# Editing a minibinder against dCMP deaminase

The target is dCMP deaminase from Bdelloidea.

Target sequence: MNGQFHDVSFKPIPQGIPFDDYKPPNWDEFFMLKVYLTAKKSKDPRTKIGAVLVRDRRDLISGYNGIPEGVRDLTNRFERPTKYMFFEHAERNAIFTAARHGIRTEGATLYVQALPCVDCARAIIQSGIKKIYVHEQFYKLSTTIKREKWLGHDDITMQMFDEANVELVMLNLPNLKVDAYLDGLVYHLGS

Starting binder sequence: GKRFYKVIFRYYGFDAENFKLDDGLAFLSKLHTVKSAEVSPYDTDDDSGGIQVVVIEEEKPAN

Predicted complex (target, then binder):
Amino acid sequence: MNGQFHDVSFKPIPQGIPFDDYKPPNWDEFFMLKVYLTAKKSKDPRTKIGAVLVRDRRDLISGYNGIPEGVRDLTNRFERPTKYMFFEHAERNAIFTAARHGIRTEGATLYVQALPCVDCARAIIQSGIKKIYVHEQFYKLSTTIKREKWLGHDDITMQMFDEANVELVMLNLPNLKVDAYLDGLVYHLGS
Amino acid sequence: GKRFYKVIFRYYGFDAENFKLDDGLAFLSKLHTVKSAEVSPYDTDDDSGGIQVVVIEEEKPAN
Repeated sequence: MNGQFHDVSFKPIPQGIPFDDYKPPNWDEFFMLKVYLTAKKSKDPRTKIGAVLVRDRRDLISGYNGIPEGVRDLTNRFERPTKYMFFEHAERNAIFTAARHGIRTEGATLYVQALPCVDCARAIIQSGIKKIYVHEQFYKLSTTIKREKWLGHDDITMQMFDEANVELVMLNLPNLKVDAYLDGLVYHLGS
Repeated sequence: GKRFYKVIFRYYGFDAENFKLDDGLAFLSKLHTVKSAEVSPYDTDDDSGGIQVVVIEEEKPAN
């Protein structure tokens, strides 16, 4: 004889919602979303940065901050101050990946979360990149949290870009729904 | 060194409609002296509309 049979529950099917009011992201939002997606690949336990090179509304290549390819991910190399000797920046990783794959960078636009450091600024100029688009919300957050300790170098970066005719644009995108990993914390921007 | 350089701020949608010049300039003015600012439309062909603020900043003298 069969035992008693109890009611079985079914997993709920996700509820669909109409999208009549949907508006696609504009191009700056679209490429900045790709920057944040790229940043998620970073193994940095403190700050995750992405960078995306764009030409003619097509992403060419991307990069994120991390230990160079083939260099071992040893635990002590993720900790300060040793980390600063091993980690390459997202901007330079994007530029060198383009070089490795024979992707022309002349005249490109770089989308990045914050103002490049002086080392990245030199690489950007020498690679022929002409426009740097920064996520203003992230940049403001970063400078506030780090108590502006990077600001002396910001003047030099801005001066080099101006002299080299690299256009610097601060993108105000407060409704961009992204996760910013900054100084050991996650910030849910855009809400 | 150069005494002035250009920084552009770009705003879309609601933020463009409710733009307050002071927010961008207050941040930068902590670091630099703002010489001038000009607000103009920034239109694209992807049906987004916005504004662009071109800011000319004075570099602080080096010591």

The structures and effects described here are computed predictions, not measurements, and real binding may differ.

## Step 1: I8V

Predicted binding after I8V is about the same. Ile8, in the binder's first strand, forms backbone hydrogen bonds with target Leu168 and Met170, while its side chain rests against Glu167 and Val169. Valine, one carbon smaller, loses the Glu167 contact but keeps the rest. Both side chains are beta-branched and suit a strand, which probably explains the tolerance. The starting design remains the running best.

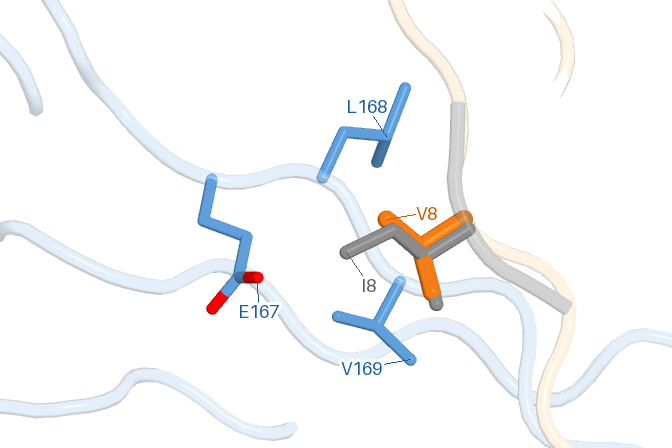
I8V, with the old side chain in gray, the new one in orange, and target Glu167, Leu168 and Val169 in blue. These views use one predicted model apiece and draw its polar contacts as dashes; the description keeps to bonds found in a majority of the models.

## Step 2: Y11H and D23Q

Y11H and D23Q leave predicted binding to the target essentially unchanged. At binder position 11, histidine lies against target Asn172 as tyrosine does. Asp23, in the binder's second helix, only grazes target Lys140, and glutamine finds no lasting partner. Binder Asp45 and Asp46 also lose contacts, including a salt bridge, at no apparent net cost. Neither edit is kept.

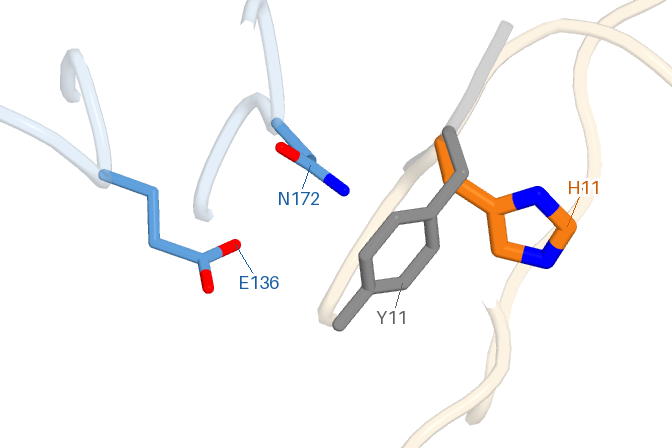
Y11H beside target Glu136 and Asn172.

## Step 3: D45V and D46Y

Owing to D45V and D46Y, the complex is predicted to weaken. In this binder loop, Asp45 forms a salt bridge with target Arg57, while Asp46 touches target Asn26 and Trp27 and hydrogen-bonds to the Trp27 backbone. The variant cannot be placed reliably, so its contacts are unknown. Two more hydrophobic side chains may suit this polar site poorly, but neither edit can be blamed alone. Both are discarded.

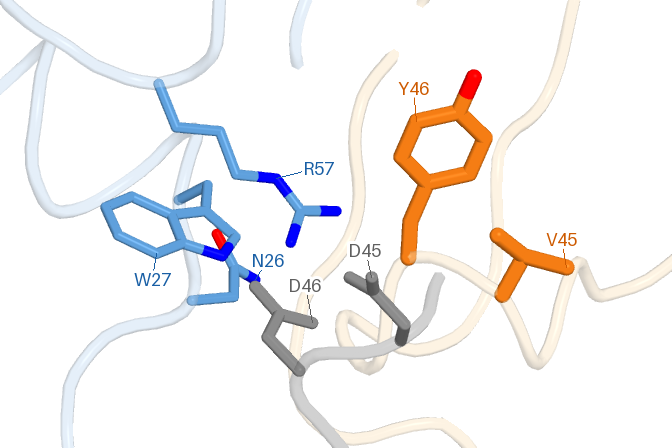
D45V and D46Y laid onto the earlier design's pose, with target Asn26, Trp27 and Arg57.

## Step 4: Y12P

Applied to the running best, Y12P is predicted to be roughly binding-neutral. Tyr12, in the binder's first strand, contacts target Asn26, Asp28 and Leu173 and hydrogen-bonds to Asp28. Proline meets target Pro174 instead, and the binder shifts. Binder Phe4 now reaches target Asp155 and Gln159, and binder Leu31 reaches target Tyr139, while contacts with target Thr143 and Arg57 disappear. The gains may offset the losses. Tyr12 stays.

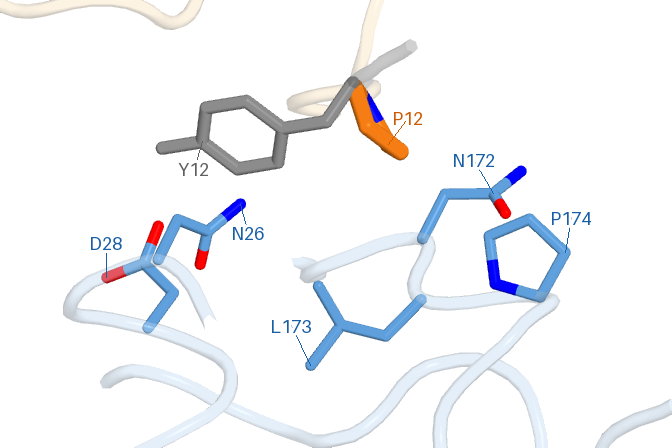
Y12P among target Asn26, Asp28, Leu173 and Pro174.

## Step 5: H32K

Binding after H32K is expected to be much the same. Binder His32, in a loop, hydrogen-bonds to target Asp155. Lysine could in principle pair with that carboxylate, but it hardly makes contact, and the binder loop containing Asp45 and Asp46 again loses interactions. An opposite charge nearby does not guarantee a salt bridge, particularly for a flexible side chain. The edit is not kept.

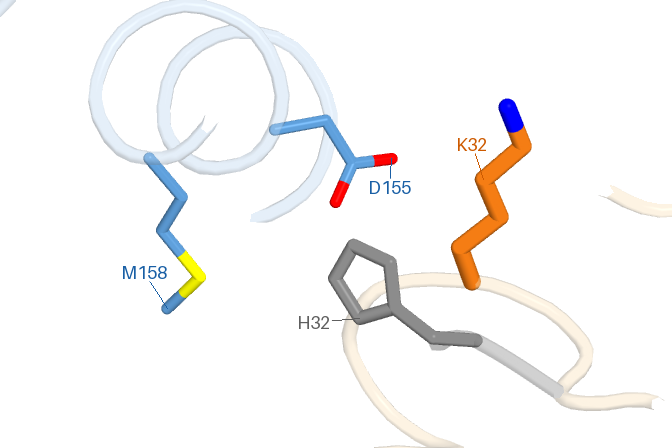
H32K near target Asp155 and Met158.

## Step 6: E57W

E57W strengthens predicted binding to the target. Binder position 57 lies in the third strand, and neither glutamate nor tryptophan touches the target consistently in this comparison. Elsewhere, binder Asp47 replaces Ser48 against target Asn26 and adds a hydrogen bond. Direct contacts do not explain the gain, although tryptophan may stabilize the strand, or removing a negative charge may help near an acidic target surface. The variant becomes the running best.

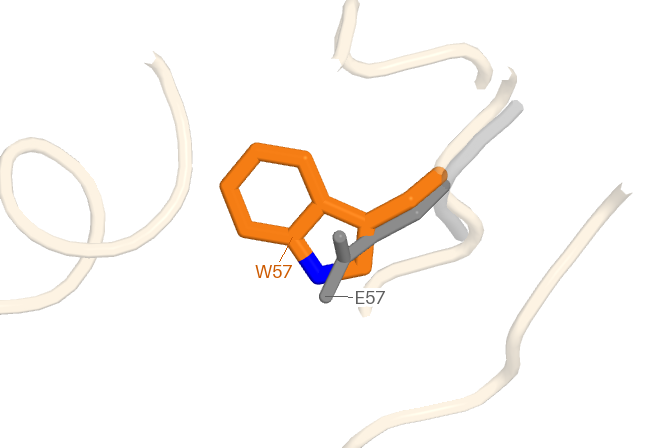
E57W, with no target residue close enough to be drawn.

## Step 7: D45H

With D45H, the modelled complex holds about as well as before. Histidine in the binder loop still touches target Arg57, but the salt bridge is gone, and neighboring Asp46 loses its hold on target Trp27. The charge pair therefore appears dispensable, and its loss alone is unlikely to explain step 3. The running best is unchanged.

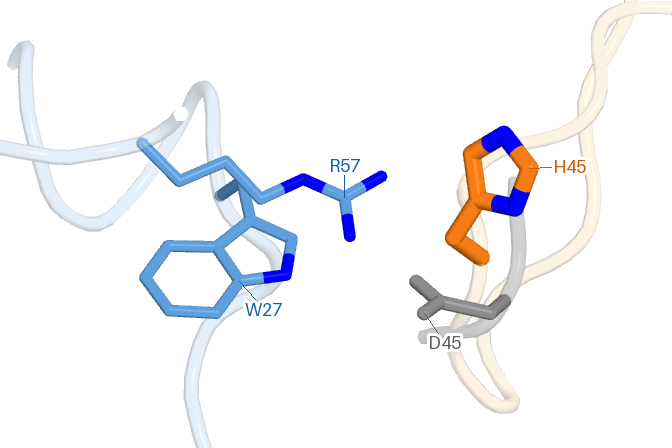
D45H beside target Trp27 and Arg57.

## Step 8: Y12R and H32A

Applied to the running best, Y12R and H32A are predicted to disfavor binding. Beforehand, binder Tyr12 contacts target Asn26 and Leu173 and hydrogen-bonds to Asp28, whereas binder His32 now only brushes target Asp155. No dependable arrangement emerges for the variant, so contacts cannot explain the decline. Each position has tolerated a different substitution, which shows that tolerance need not extend to other residues or combinations. Both edits are dropped.

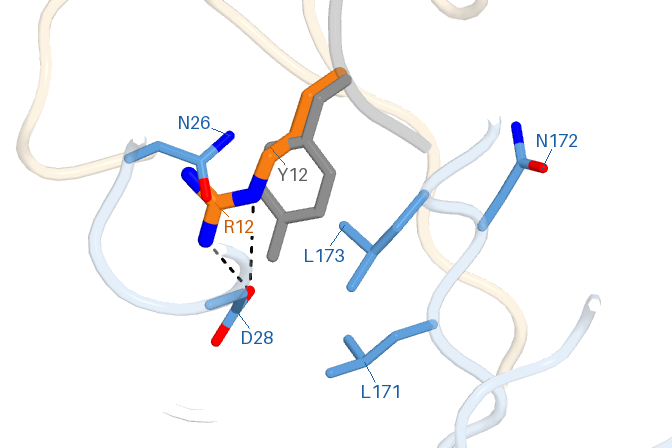
Y12R with target Asn26, Asp28, Leu171, Asn172 and Leu173.

## Step 9: K6F

Predicted binding after K6F is weaker. Lys6, in the binder's first strand, makes a backbone hydrogen bond to target Asp162. Phenylalanine has the same backbone groups, but the variant's placement is too uncertain to show whether the bond survives. Losing a positive charge near an acidic residue is one possible cause. Lys6 is retained.

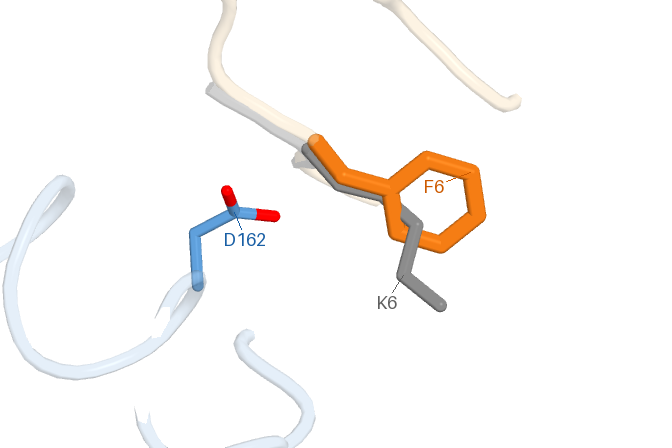
K6F next to target Asp162.

## Step 10: D15A and E59P

D15A and E59P greatly strengthen predicted binding to the target. Neither Asp15, in the binder's first helix, nor Glu59, in a binder loop, has a stable target partner in the running best. Their replacements both do: Ala15 sits against target Pro174, and Pro59 against target Gln159. Binder Lys2 gains a salt bridge with target Asp162, and binder Tyr5 trades its contact with target Met158 for hydrogen bonds to Gln159 and Glu163.

Compact nonpolar residues are easier to bury than carboxylates, and removing two negative charges may reduce repulsion from the target. The contributions of the two edits cannot be separated. Both join E57W in the running best.

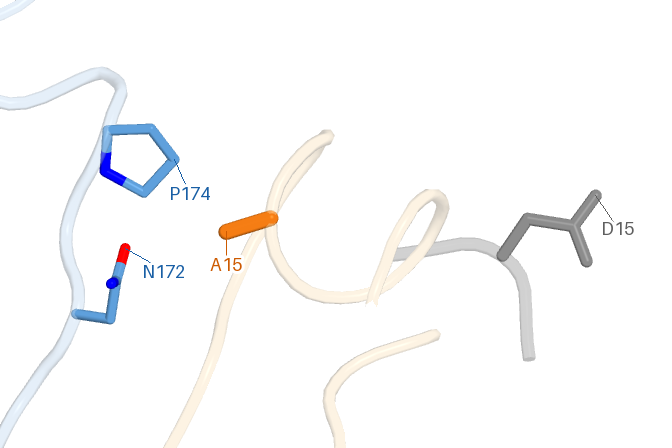
D15A near target Asn172 and Pro174, with the old binder laid onto the new pose.

## Step 11: I8Q and L31M

Owing to I8Q and L31M, the complex is expected to weaken sharply. Binder Gln8 preserves the backbone pairing and the contact with target Val169, and even adds a hydrogen bond to target Glu167. Met31, in the binder's second helix, touches target Leu151 as leucine does.

The losses lie elsewhere. Binder Tyr12 loses a backbone hydrogen bond with target Asn172, binder Phe14 leaves target Pro174, and binder Asp46 loses its bond to the target Trp27 backbone. Replacing branched hydrophobic residues with more flexible ones may loosen the wider interface, though either edit could be responsible. Neither is kept.

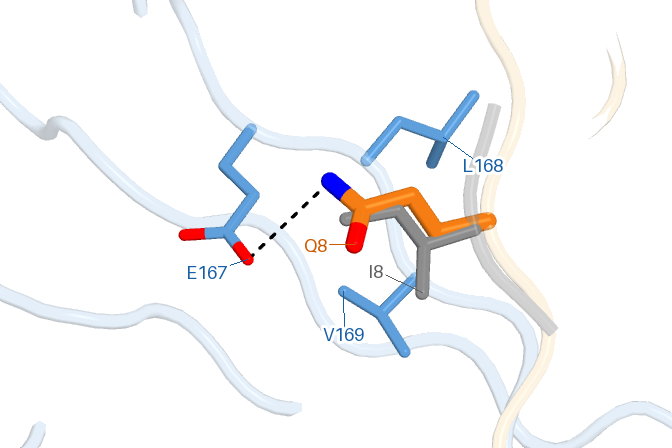
I8Q against target Glu167, Leu168 and Val169.

## Step 12: Y5V and F9Y

Applied to the running best, Y5V and F9Y disfavor predicted binding. Both lie in the binder's first strand. Tyr5 hydrogen-bonds to target Gln159 and Glu163 and touches Asp162, whereas valine offers only packing against target Met158 and Gln159. Tyr9 keeps the contacts of Phe9 with target Glu136 and Met170. The salt bridge from binder Lys2 also disappears, along with some packing by binder Val7 and Phe27. Losing the reach and hydroxyl of Tyr5 is a plausible cause, but a cost from F9Y cannot be excluded. The running best stands.

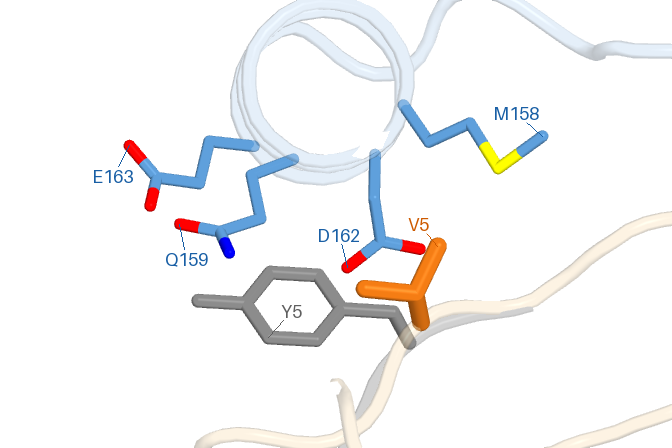
Y5V facing target Met158, Gln159, Asp162 and Glu163.

## Step 13: F14S and H32I

Binding after F14S and H32I is predicted to be stronger. Yet both positions lose contact. Phe14, in the binder's first helix, rests on target Pro174, which serine only skims. Binder His32 hydrogen-bonds to target Asp155 in the running best, while isoleucine scarcely reaches it.

Around them, binder Ala15 gains target Asn172, binder Leu31 gains target Asp154, and binder Arg3 takes over from Lys2 in pairing with target Asp162. Binder Tyr5 loses its hydrogen bond to target Gln159, and binder Arg10 its salt bridge with target Asp28. This redistribution may improve the fit, but the contacts give no clear explanation. Both edits are carried forward.

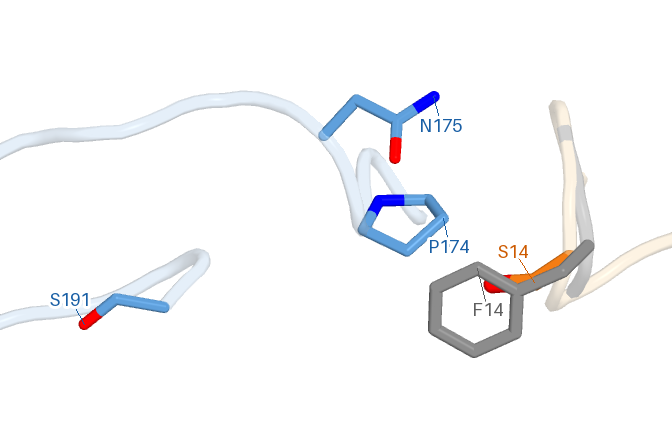
F14S near target Pro174, Asn175 and Ser191.

## Step 14: R3K and D47A

R3K and D47A leave computed binding to the target about level. Both are in binder loops. Lys3 does not maintain the salt bridge of Arg3 with target Asp162. Ala47 still touches target Asn26, giving up a hydrogen bond but also removing a negative charge close to target Glu29. Relief of that repulsion may balance the lost interactions, or all these effects may be small. Neither edit is adopted.

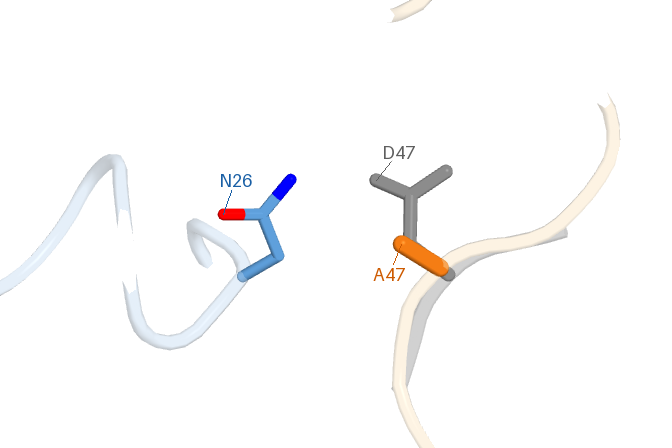
D47A beside target Asn26.

## Step 15: R3K and V7I

With R3K and V7I, the complex is predicted to stay about as stable as before. Binder position 3 again releases target Asp162, but binder Lys2 takes up the salt bridge and also touches target Glu163. In the binder's first strand, Val7 contacts target Met158 and Leu168, while isoleucine contacts Leu168 and Met170. This hydrophobic patch seems to accept either branched residue. The running best is unchanged.

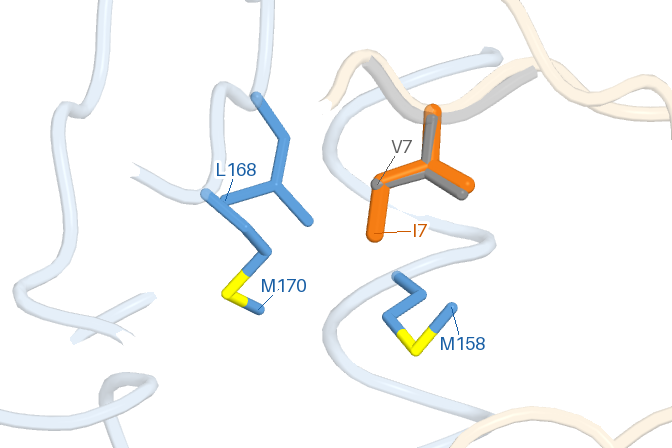
V7I among target Met158, Leu168 and Met170.

## Step 16: V7I and W57F

Applied to the running best, V7I and W57F are expected to be nearly binding-neutral. Binder Ile7 makes the same exchange as in step 15. Binder Trp57 by now lies against target Met158 and Gln159, and the smaller phenylalanine retains only Met158. Binder Tyr5, Arg10 and Tyr12 regain contacts, while Phe27 and Leu31 lose some. A smaller aromatic ring appears sufficient, at least alongside Ile7. The edits are not kept.

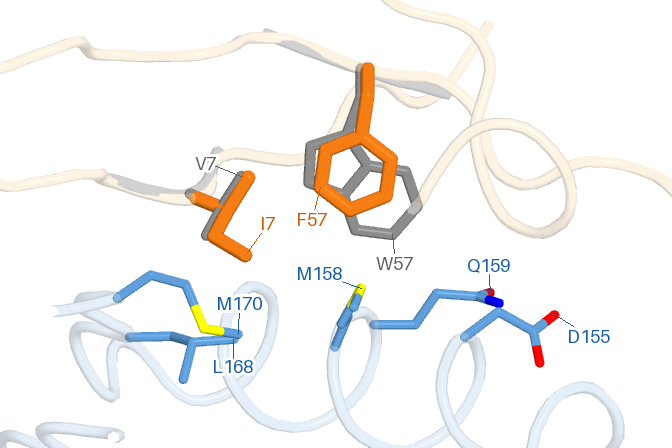
V7I and W57F with target Asp155, Met158, Gln159, Leu168 and Met170.

## Step 17: V7M and R10S

Predicted binding after V7M and R10S is much weaker. Binder Met7 keeps target Met158 and Leu168 and adds Met170. Further along the strand, Ser10 preserves the backbone bonds with target Met170 and Asn172, but loses the arginine's hydrogen bond to target Tyr133 and its packing against Val169 and Leu171. Binder Tyr12, Phe27 and Asp47 also lose contacts. The missing arginine side chain is the likelier cause, although methionine is not tested alone and may contribute. Both edits are discarded.

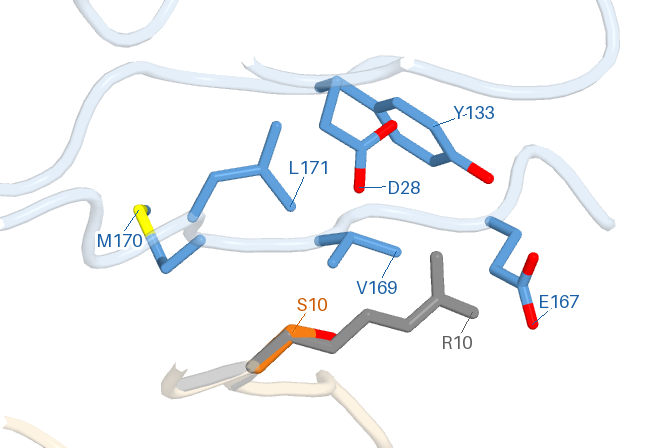
R10S with target Asp28, Tyr133, Val169 and Leu171.

## The final design

The overall best is the design from step 13, carrying F14S, D15A, H32I, E57W and E59P. It is predicted to bind far better than the start, and its interface is modelled with confidence.

Final binder sequence: GKRFYKVIFRYYGSAAENFKLDDGLAFLSKLITVKSAEVSPYDTDDDSGGIQVVVIWEPKPAN

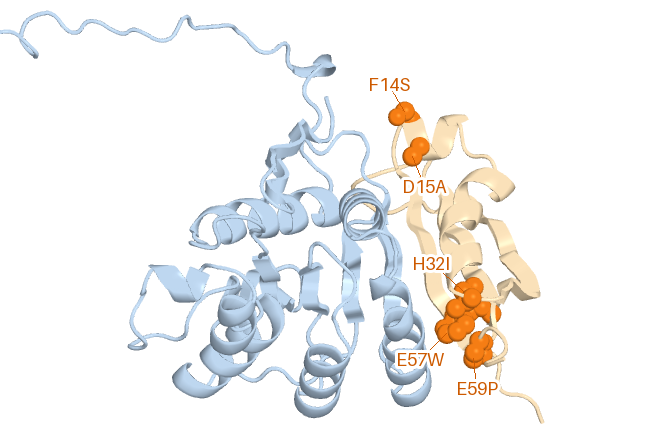
The final complex, with the target in pale blue, the binder in pale orange and the side chains that differ from the start as orange spheres.

## What this target wants from a binder

The predictions favor a binder strand whose positions 8, 10 and 12 pair through the backbone with target Leu168, Met170 and Asn172. The best-ranked variants have branched hydrophobic residues at binder positions 7 and 8, phenylalanine at 9, arginine at 10 reaching target Tyr133, and tyrosine at 5 reaching target Glu163. They also keep binder Lys6, with a basic residue at position 2 or 3 usually pairing with target Asp162.

Around this strand, the favored combination includes compact residues at binder positions 15 and 59, against target Pro174 and Gln159, an aromatic residue at 57 near target Met158, and Ser14 together with Ile32. Binder Phe27 and Leu31 supply hydrophobic packing near target Tyr139 and Leu151. The salt bridge to target Arg57 appears optional.

The predictions disfavor glutamate at binder position 57, the acidic pair at 15 and 59, and phenylalanine at 6. They also disfavor D45V with D46Y, Y12R with H32A, and Y5V with F9Y. The largest predicted losses come from I8Q with L31M and V7M with R10S, both of which alter side chains at the center of the paired strand.